Editing an antibody Fv against a RelE/ParE family toxin

The Fv covers a mixed surface on a type II toxin-antitoxin system RelE/ParE family toxin from Negativicutes: a helical face and a hydrophobic loop, bordered by lysines and arginines. All structures and outcomes here are predictions of interface quality, untested by experiment.

Target: MSSKFDIRFFQTASGRVPVQEYLDTLATTNKDSYITVLTYIKMLAKQGSMLGFPYVRKMQGNVWELRPKSERVLYCCIEGNTIYLLHAFSKKSNKTPAKELKTALQRYKQLIQG

Starting Fv: VH: QVQLQESGPGLVAPSQSLSITCTVSGFSLTSSNMNWVRQPPGKGLEWLGMIFGNGDAYYNSALKSRLSISKDNSKSQVFLKMNSLHTDDTARYYCARNTDEGMGYWGQGTTLTVSS VL: DIVLTQSPASLSASVGETVTITCRASGNIDDMLAWYQQKQGKSPQLLVYYDDELADGVPSRFSGSGSGTQYSLKINSLQPEDFGSYYCQHFELGQYTFGGGTKLEIK

The predicted pose of the binder on its target:
């Protein structure tokens, strides 16, 4: 059992940090949503995927979805209680679009292949 | 198989304290989030609080000052404590386990009567 | 805190009829809504989560819908086992809230 997780942001090969870019945009375009997403990330750091329904949902393989109201953050948990934030987007429907999940799965694959 | 069973004192005087125990089997409390819900006779459901697998608890904001939820993982027990009881606290008290869909497993509930 | 108002408070219907129960929220709750069924003398049972997804084992005659502040549970072709009380429930970080309930009685 772990009561604390280390939150890290996925970096692309070029050094971009897509979830940070998403958060920076949200902070200027929708401050209430930005605060909500940060609050959920803090809870994720404390509970991991044991935060549970309705705050998180398992997607495919090792990819999970954090559900801060109308925002979505796709993440994975790696050995040593490390959580990587892989991809984030604002939902337009209750179902996660296939392209968003595909992006997260590709980033997960890059992460574990080293 | 998953089982939940509530047990409590049945009858308590006003101003006293309540302790109700939820004993579980078929799963680990370290990997499950647990809820307490009550229902006064003839009335609707009221969520009281939850305890996460790691032991952190959250409470109904209207009742927070009187509630405490804790657990003993090794005994497979979750505890609800409530102080300063009123006759309005008379209800059936349930524990419930979250699944990936919501509160999917419920005990049968135990009745608490608060009466002088 | 979000308040959920259910309507009607009670409803009489016959087997085979289709009924709709509504749940109105005091603010936007997105898809963070569930429906529970409680038969007389029994514990509640989950029917619907994320406003329109059926829980495992729930018959397809049940359906949830809605958006924003207005949500509904529809029961097509009522069966004898569907009579009882229905509760909507909102969940947000650290707070779950139930609606006041709708009692569905056989006519």
């Amino acid at each position: 059992m772990s009561s604390k997780f280390d939150i890290r942001f996925f970096q692309t090969a070029s050094g971009r940090v897509p979830v940070q870019e998403y958060l920076d945009t949200l902070a200027t375009t929708n401050k209430d949503s930005y605060i909500t997403v940060l609050t959920y990330i803090k809870m994720l750091a404390k509970q991991g995927s044991m935060l549970g329904f309705p705050y998180v949902r398992k997607m495919q393989g090792n990819v999970w979805e954090l559900r801060p109201k109308s925002e979505r953050v796709l993440y994975c948990c790696i050995e040593g209680n490390t959580i990587y934030l892989l991809h984030a987007f604002s939902k337009k429907s209750n179902k996660t679009p296939a392209k968003e999940l595909k992006t997260a799965l590709q980033r997960y694959k890059q992460l574990i292949q080293g | 198989q998953v089982q939940l069973q509530e047990s409590g004192p049945g009858l308590v005087a006003p101003s006293q304290s309540l302790s109700i125990t939820c004993t579980v089997s078929g799963f680990s409390l370290t990997s499950s989030n647990m809820n307490w819900v009550r229902q006064p006779p003839g009335k609707g459901l009221e969520w009281l609080g939850m305890i996460f697998g790691n032991g952190d608890a959250y409470y109904n904001s209207a009742l927070k000052s009187r509630l405490s939820i804790s657990k003993d993982n090794s005994k497979s027990q979750v505890f609800l404590k409530m102080n300063s009881l009123h006759t309005d606290d008379t209800a059936r008290y349930y524990c419930a386990r979250n699944t990936d869909e919501g509160m999917g497993y419920w005990g049968q509930g135990t009745t608490l009567t608060v009466s002088s | 805190d979000i308040v959920l108002t259910q309507s009607p408070a009670s409803l009489s219907a016959s087997v085979g009829e289709t009924v709709t129960i509504t749940c109105r929220a005091s603010g936007n709750i997105d898809d963070m809504l569930a429906w529970y069924q409680q038969k007389q003398g029994k514990s509640p049972q989950l029917l619907v989560y994320y406003d329109d997804e059926l829980a495992d084992g729930v018959p397809s005659r049940f359906s949830g819908s809605g958006s924003g502040t207005q949500y509904s549970l529809k029961i097509n072709s009522l069966q004898p086992e569907d009579f009882g009380s229905y509760y909507c429930q909102h969940f947000e970080l650290g707070q779950y809230t139930f609606g006041g309930g709708t009692k569905l009685e056989i006519k």

Numbering is sequential along each chain. H: and L: mark the heavy and light chains; unprefixed residues are the target's.

Initially, L:Tyr49, L:Tyr50, L:Phe91 and L:Tyr96 gather around the target's Phe53 and Pro54, while H:Phe52 lies against Gln47 and Leu51. This design is the first running best, and edits carry forward only where stated.

1. The modeled complex suggests that H:Asp56Phe with L:Tyr50Ser greatly loosens binding versus the running best. In CDR-H2, the aspartate pairs with Lys46; in CDR-L2, the tyrosine covers Phe53, Pro54 and Arg67. The variant cannot be placed reliably, plausibly because it gives up both a complementary charge and a broad ring.

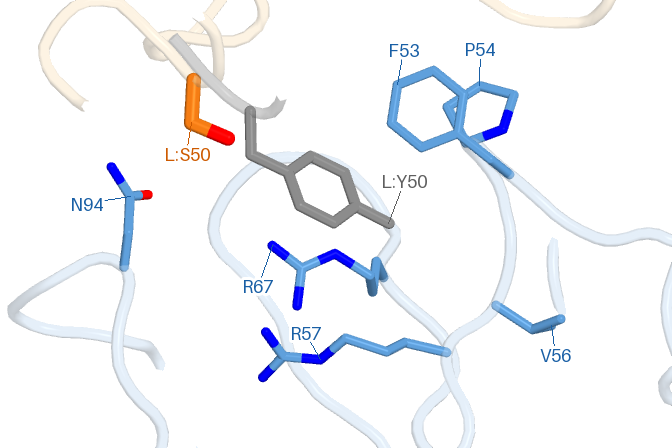
L:Tyr50Ser near Phe53, Pro54 and Arg67, with the old side chain gray, the new one orange and target residues blue. Only one of the repeated predictions is pictured each time, with dashes for its possible hydrogen bonds; the discussion ignores those that don't recur across predictions.

2. The H:Asp100Gly, L:Phe91His variant is predicted to bind less strongly than the running best. The CDR-H3 aspartate only grazes Phe53, whereas the CDR-L3 phenylalanine rests on Phe53 and Pro54. The new geometry is uncertain, but histidine may be a poorer partner there, or glycine may slacken CDR-H3.

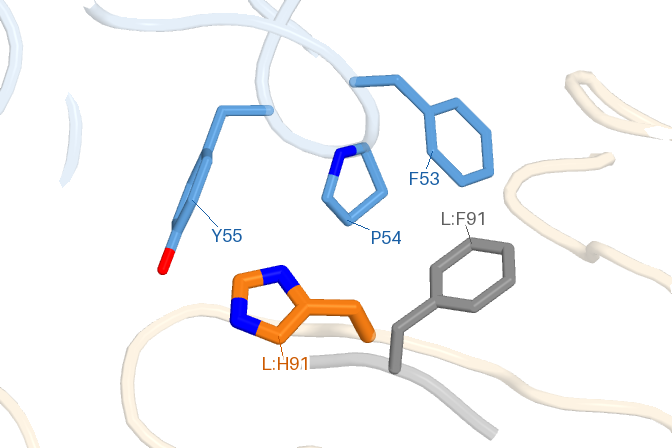
L:Phe91His beside Phe53, Pro54 and Tyr55.

3. With H:Ser31Leu and H:Glu101Ile, the modeled complex seems much more loosely bound. The original residues, in CDR-H1 and CDR-H3, merely brush Met50 and Phe53 respectively, and the variant has no dependable placement. Such faint contacts do not explain the loss.

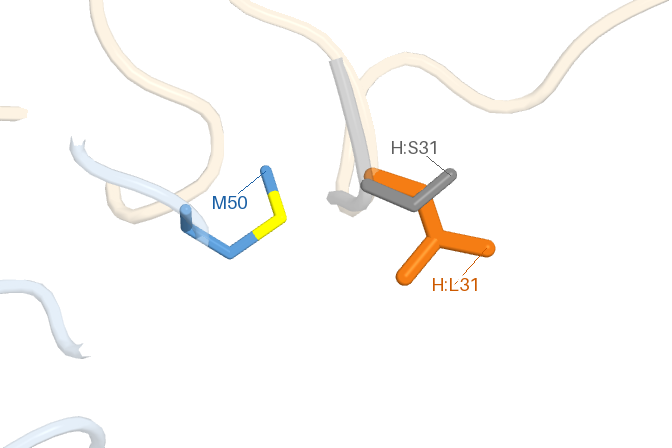
H:Ser31Leu beside Met50.

4. After H:Thr99Val, L:Asp31Asn and L:Tyr96Ile, the predicted affinity is far lower. H:Thr99 hardly reaches Phe53, but L:Asp31 in CDR-L1 forms salt bridges with Arg67 and Arg72, and L:Tyr96 in CDR-L3 meets Pro54. The new contacts are unresolved; losing either the charge or the ring could be responsible.

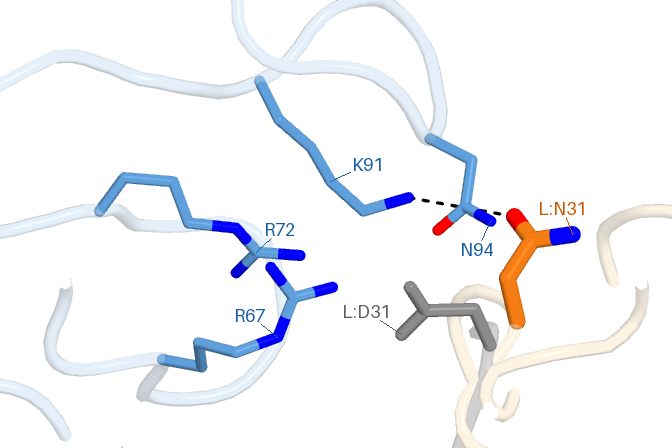
L:Asp31Asn among Arg67, Arg72, Lys91 and Asn94.

5. Modeling suggests that H:Asp56Trp, L:Asp52Gln and L:Phe91Ile together loosen binding sharply. L:Asp52 only skims Asn94, so likelier causes are removal of the charge facing Lys46 and the altered shape against Phe53 and Pro54. No trustworthy arrangement emerges to distinguish them.

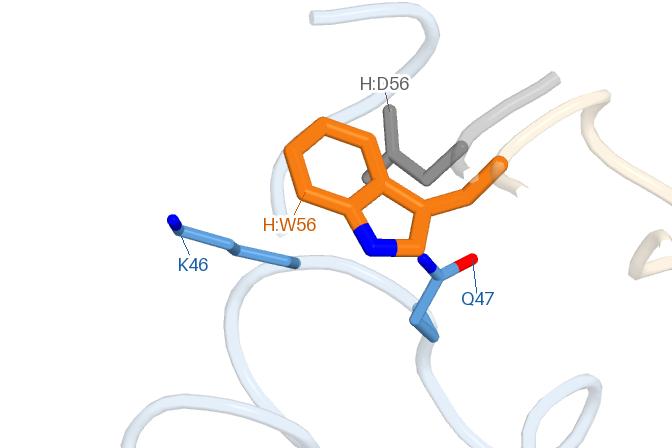
H:Asp56Trp beside Lys46 and Gln47.

6. The L:Glu53Asp, L:Leu93Met variant seems, by prediction, to bind less strongly than the running best. The CDR-L2 glutamate pairs with Arg57, and the CDR-L3 leucine nestles against Tyr40, Met43 and Tyr55. Although the variant's placement is unclear, aspartate may fall short of Arg57, or flexible methionine may fit less snugly.

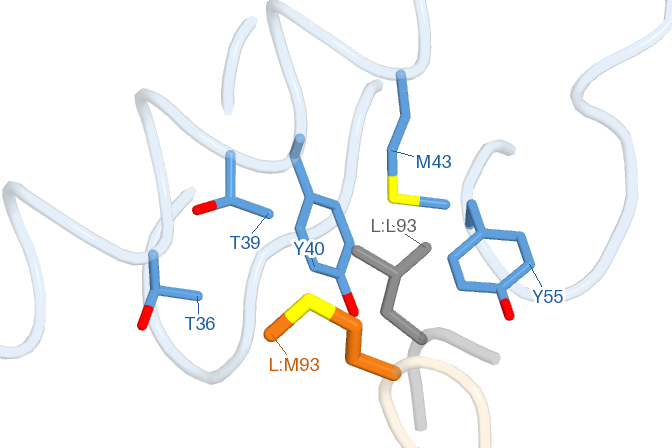
L:Leu93Met near Tyr40, Met43 and Tyr55.

7. With L:Phe91Ile and L:Glu92Gly, the computed complex seems far more loosely bound. Beforehand, the ring contacts Phe53 and Pro54, and the glutamate's backbone hydrogen-bonds to Tyr55; afterward, neither position can be located confidently. Glycine can still make backbone bonds, but its flexibility beside a reshaped side chain may unsettle CDR-L3.

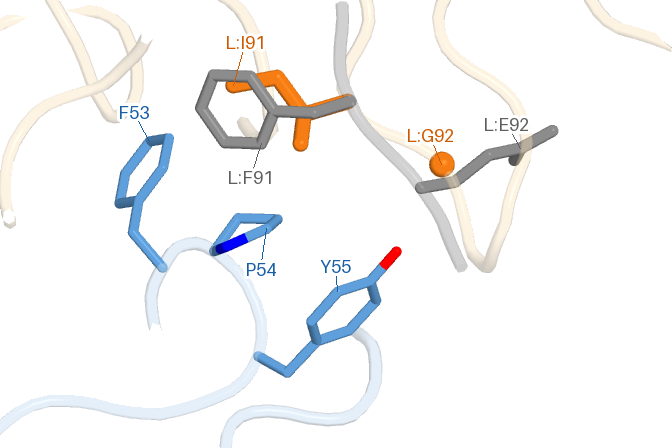
L:Phe91Ile and L:Glu92Gly beside Phe53, Pro54 and Tyr55.

8. The modeled complex suggests that L:Asp51Ala with L:Tyr96Trp tightens binding. Tryptophan keeps the tyrosine's contact with Pro54, extends to Phe53 and hydrogen-bonds to Tyr55. Alanine, in CDR-L2, gives up a hydrogen bond to Asn94; the CDR-H2 hydrogen bonds to Gln47 and the L:Asp31 bridge to Arg67 also disappear. The larger ring may outweigh these losses, though its effect is not isolated. Both edits enter the running best.

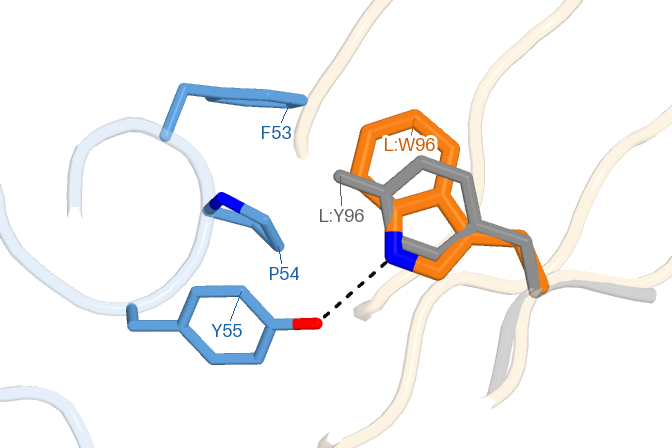
L:Tyr96Trp beside Phe53, Pro54 and Tyr55.

9. The H:Asp56Asn, L:Tyr50Phe, L:Glu92Tyr variant is expected to bind much less strongly than the new running best. Asparagine trades the Lys46 salt bridge for a hydrogen bond to Gln47. Phenylalanine preserves packing but lacks the hydrogen bond to the Pro54 backbone. L:Glu92, by now paired with Lys69, gives way to neutral packing and hydrogen bonding there. Weaker charge complementarity is a reasonable explanation.

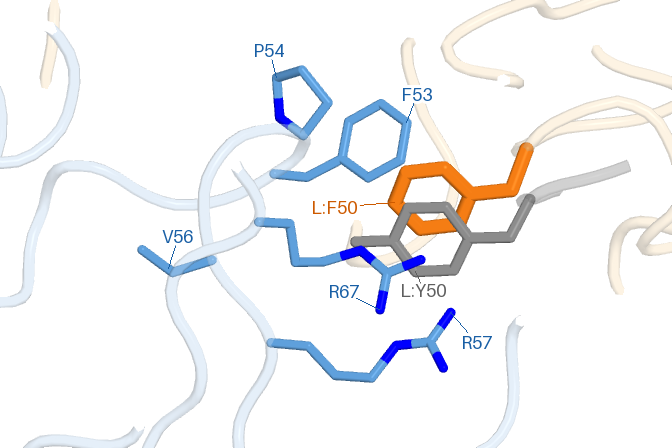
L:Tyr50Phe near Phe53, Pro54, Arg57 and Arg67.

10. With L:Phe91Ile and L:Glu92Gly repeated on the current running best, the modeled complex seems more loosely bound. Isoleucine still touches Phe53 and Pro54, but glycine forfeits the Lys69 salt bridge. Tyr55 also loses its packing with L:Leu93 and its hydrogen bond with L:Trp96, suggesting a disturbance that spreads along CDR-L3.

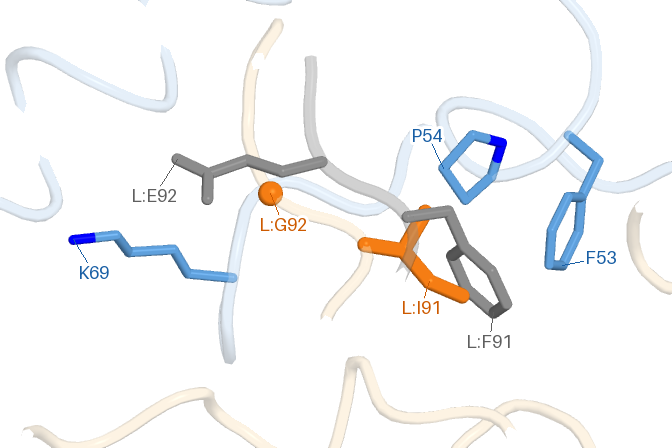
L:Phe91Ile and L:Glu92Gly near Phe53, Pro54 and Lys69.

11. After L:Asp30Tyr and L:Phe91Thr, the predicted affinity is higher. The CDR-L1 tyrosine lies against Lys69, as the aspartate does. Threonine contacts Pro54 and Tyr55 instead of Phe53 and Pro54. Elsewhere, H:Asn98 gains a hydrogen bond to the Phe53 backbone and those to Gln47 return, although L:Trp96 loses packing. A smaller residue may let the target loop settle differently, but tyrosine could also contribute. Both edits carry forward.

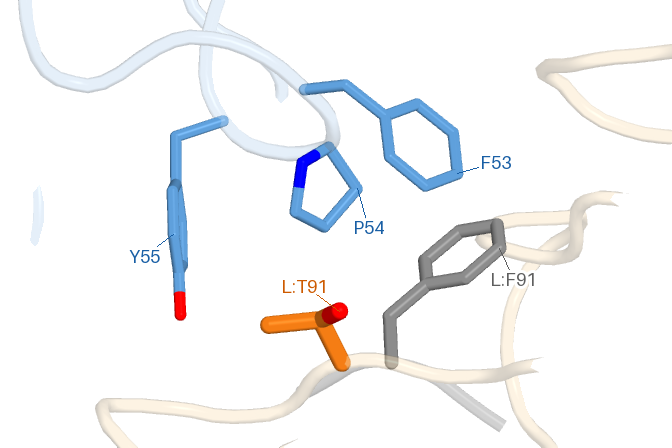
L:Phe91Thr beside Phe53, Pro54 and Tyr55.

12. Modeling suggests that H:Tyr58Phe, L:Met32Gln and L:Glu92Gly together tighten binding. In CDR-H2, phenylalanine meets Met43, where tyrosine at this stage has no stable contact. Glutamine in CDR-L1 surrenders methionine's packing against Pro54 and Lys69, while position L:92 only grazes Tyr55 before and after. H:Phe52 gains Tyr55 and L:Trp96 regains Phe53, so improved nonpolar packing may offset lost hydrogen bonds to Gln47 and Met50. Glycine may be tolerated because the glutamate is now scarcely engaged. All three edits are kept.

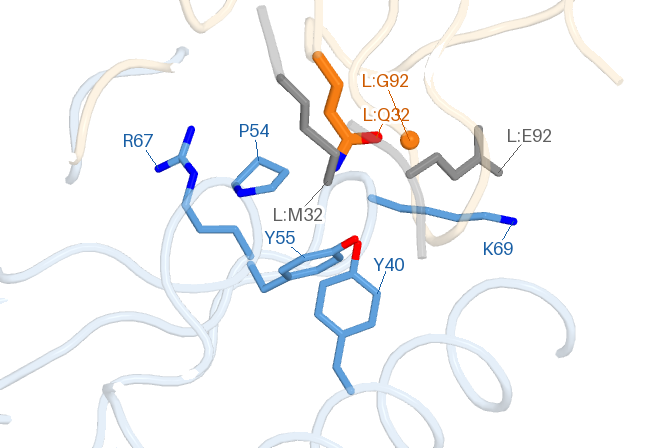
L:Met32Gln and L:Glu92Gly near Tyr40, Pro54, Tyr55, Arg67 and Lys69.

13. The H:Phe52Met, H:Asn54Gln variant is predicted to bind far less strongly than the running best. Within CDR-H2, glutamine touches Gln47 just as asparagine does. Methionine retains Gln47 and Leu51 but loses Tyr55, and H:Phe58 parts from Met43. The rigid ring at H:52 may therefore organize neighboring packing.

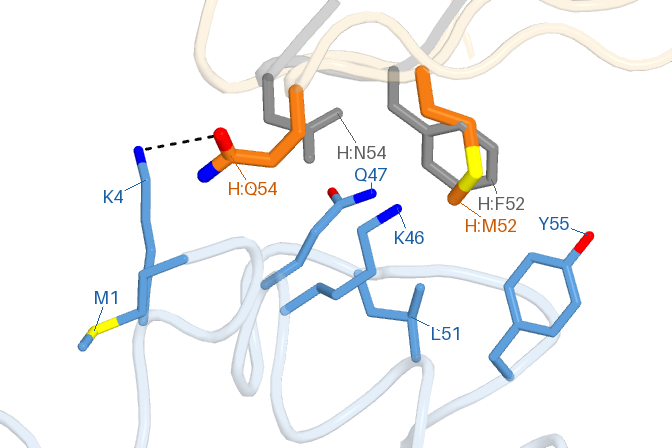
H:Phe52Met and H:Asn54Gln near Gln47, Leu51 and Tyr55.

14. With H:Phe52Tyr and H:Glu101Asn, the computed complex seems much more loosely bound. The phenylalanine sits among Gln47, Leu51 and Tyr55, while the glutamate scarcely meets Phe53. An added hydroxyl could crowd that site or be costly to bury, but the variant's geometry is unreliable and the CDR-H3 edit may matter too.

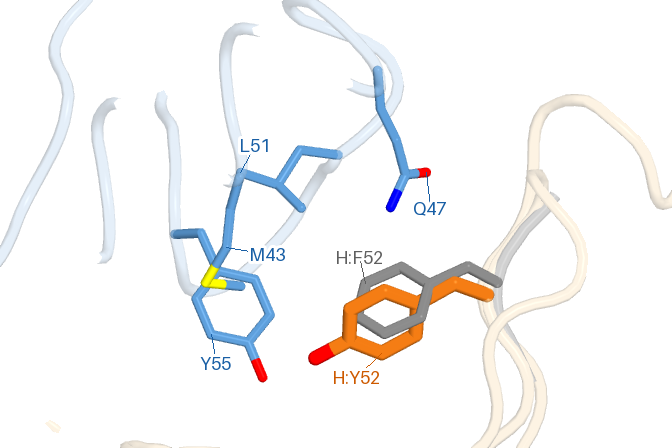
H:Phe52Tyr laid onto the earlier design's pose, near Met43, Gln47, Leu51 and Tyr55.

15. After H:Phe52Tyr and L:Tyr50Leu, the expected affinity is far lower. The same hydroxyl is added, and leucine replaces a ring now spanning Phe53, Arg57 and Arg67. Again no placement is convincing. Either edit could be harmful, since leucine lacks the flat face that suits aromatic and arginine neighbors.

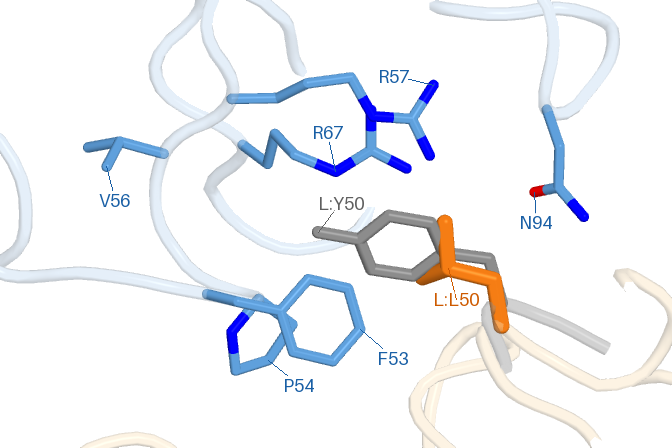
L:Tyr50Leu near Phe53, Arg57, Arg67 and Asn94.

The best design overall is variant 12, predicted to bind far better than the start. It carries H:Tyr58Phe, L:Asp30Tyr, L:Met32Gln, L:Asp51Ala, L:Phe91Thr, L:Glu92Gly and L:Tyr96Trp.

Final Fv: VH: QVQLQESGPGLVAPSQSLSITCTVSGFSLTSSNMNWVRQPPGKGLEWLGMIFGNGDAFYNSALKSRLSISKDNSKSQVFLKMNSLHTDDTARYYCARNTDEGMGYWGQGTTLTVSS VL: DIVLTQSPASLSASVGETVTITCRASGNIYDQLAWYQQKQGKSPQLLVYYADELADGVPSRFSGSGSGTQYSLKINSLQPEDFGSYYCQHTGLGQWTFGGGTKLEIK

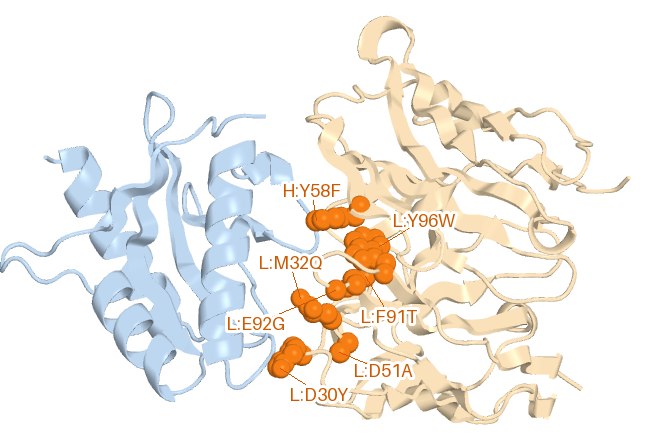
The final complex, with the target pale blue, the binder pale orange and side chains that differ from the start as orange spheres.

The predictions favor a binder that surrounds Phe53, Pro54 and Tyr55 with rings: tyrosines at L:49 and L:50, tryptophan at L:96 and phenylalanine at H:52, with a small threonine at L:91. Nonpolar H:Phe58 and L:Leu93 cover Met43, and L:Tyr30 lies against Lys69. At the rim, they favor acids facing basic residues: H:Asp56 with Lys46, L:Glu53 with Arg57 and L:Asp31 with Lys91.

They disfavor variants that neutralize or shorten those acids, replace H:Phe52 or L:Tyr50 even conservatively, or put isoleucine or histidine at L:91. Both variants that replace H:Glu101 also fare poorly, despite its slight contact. Because every variant combines edits, each single-position preference remains an inference.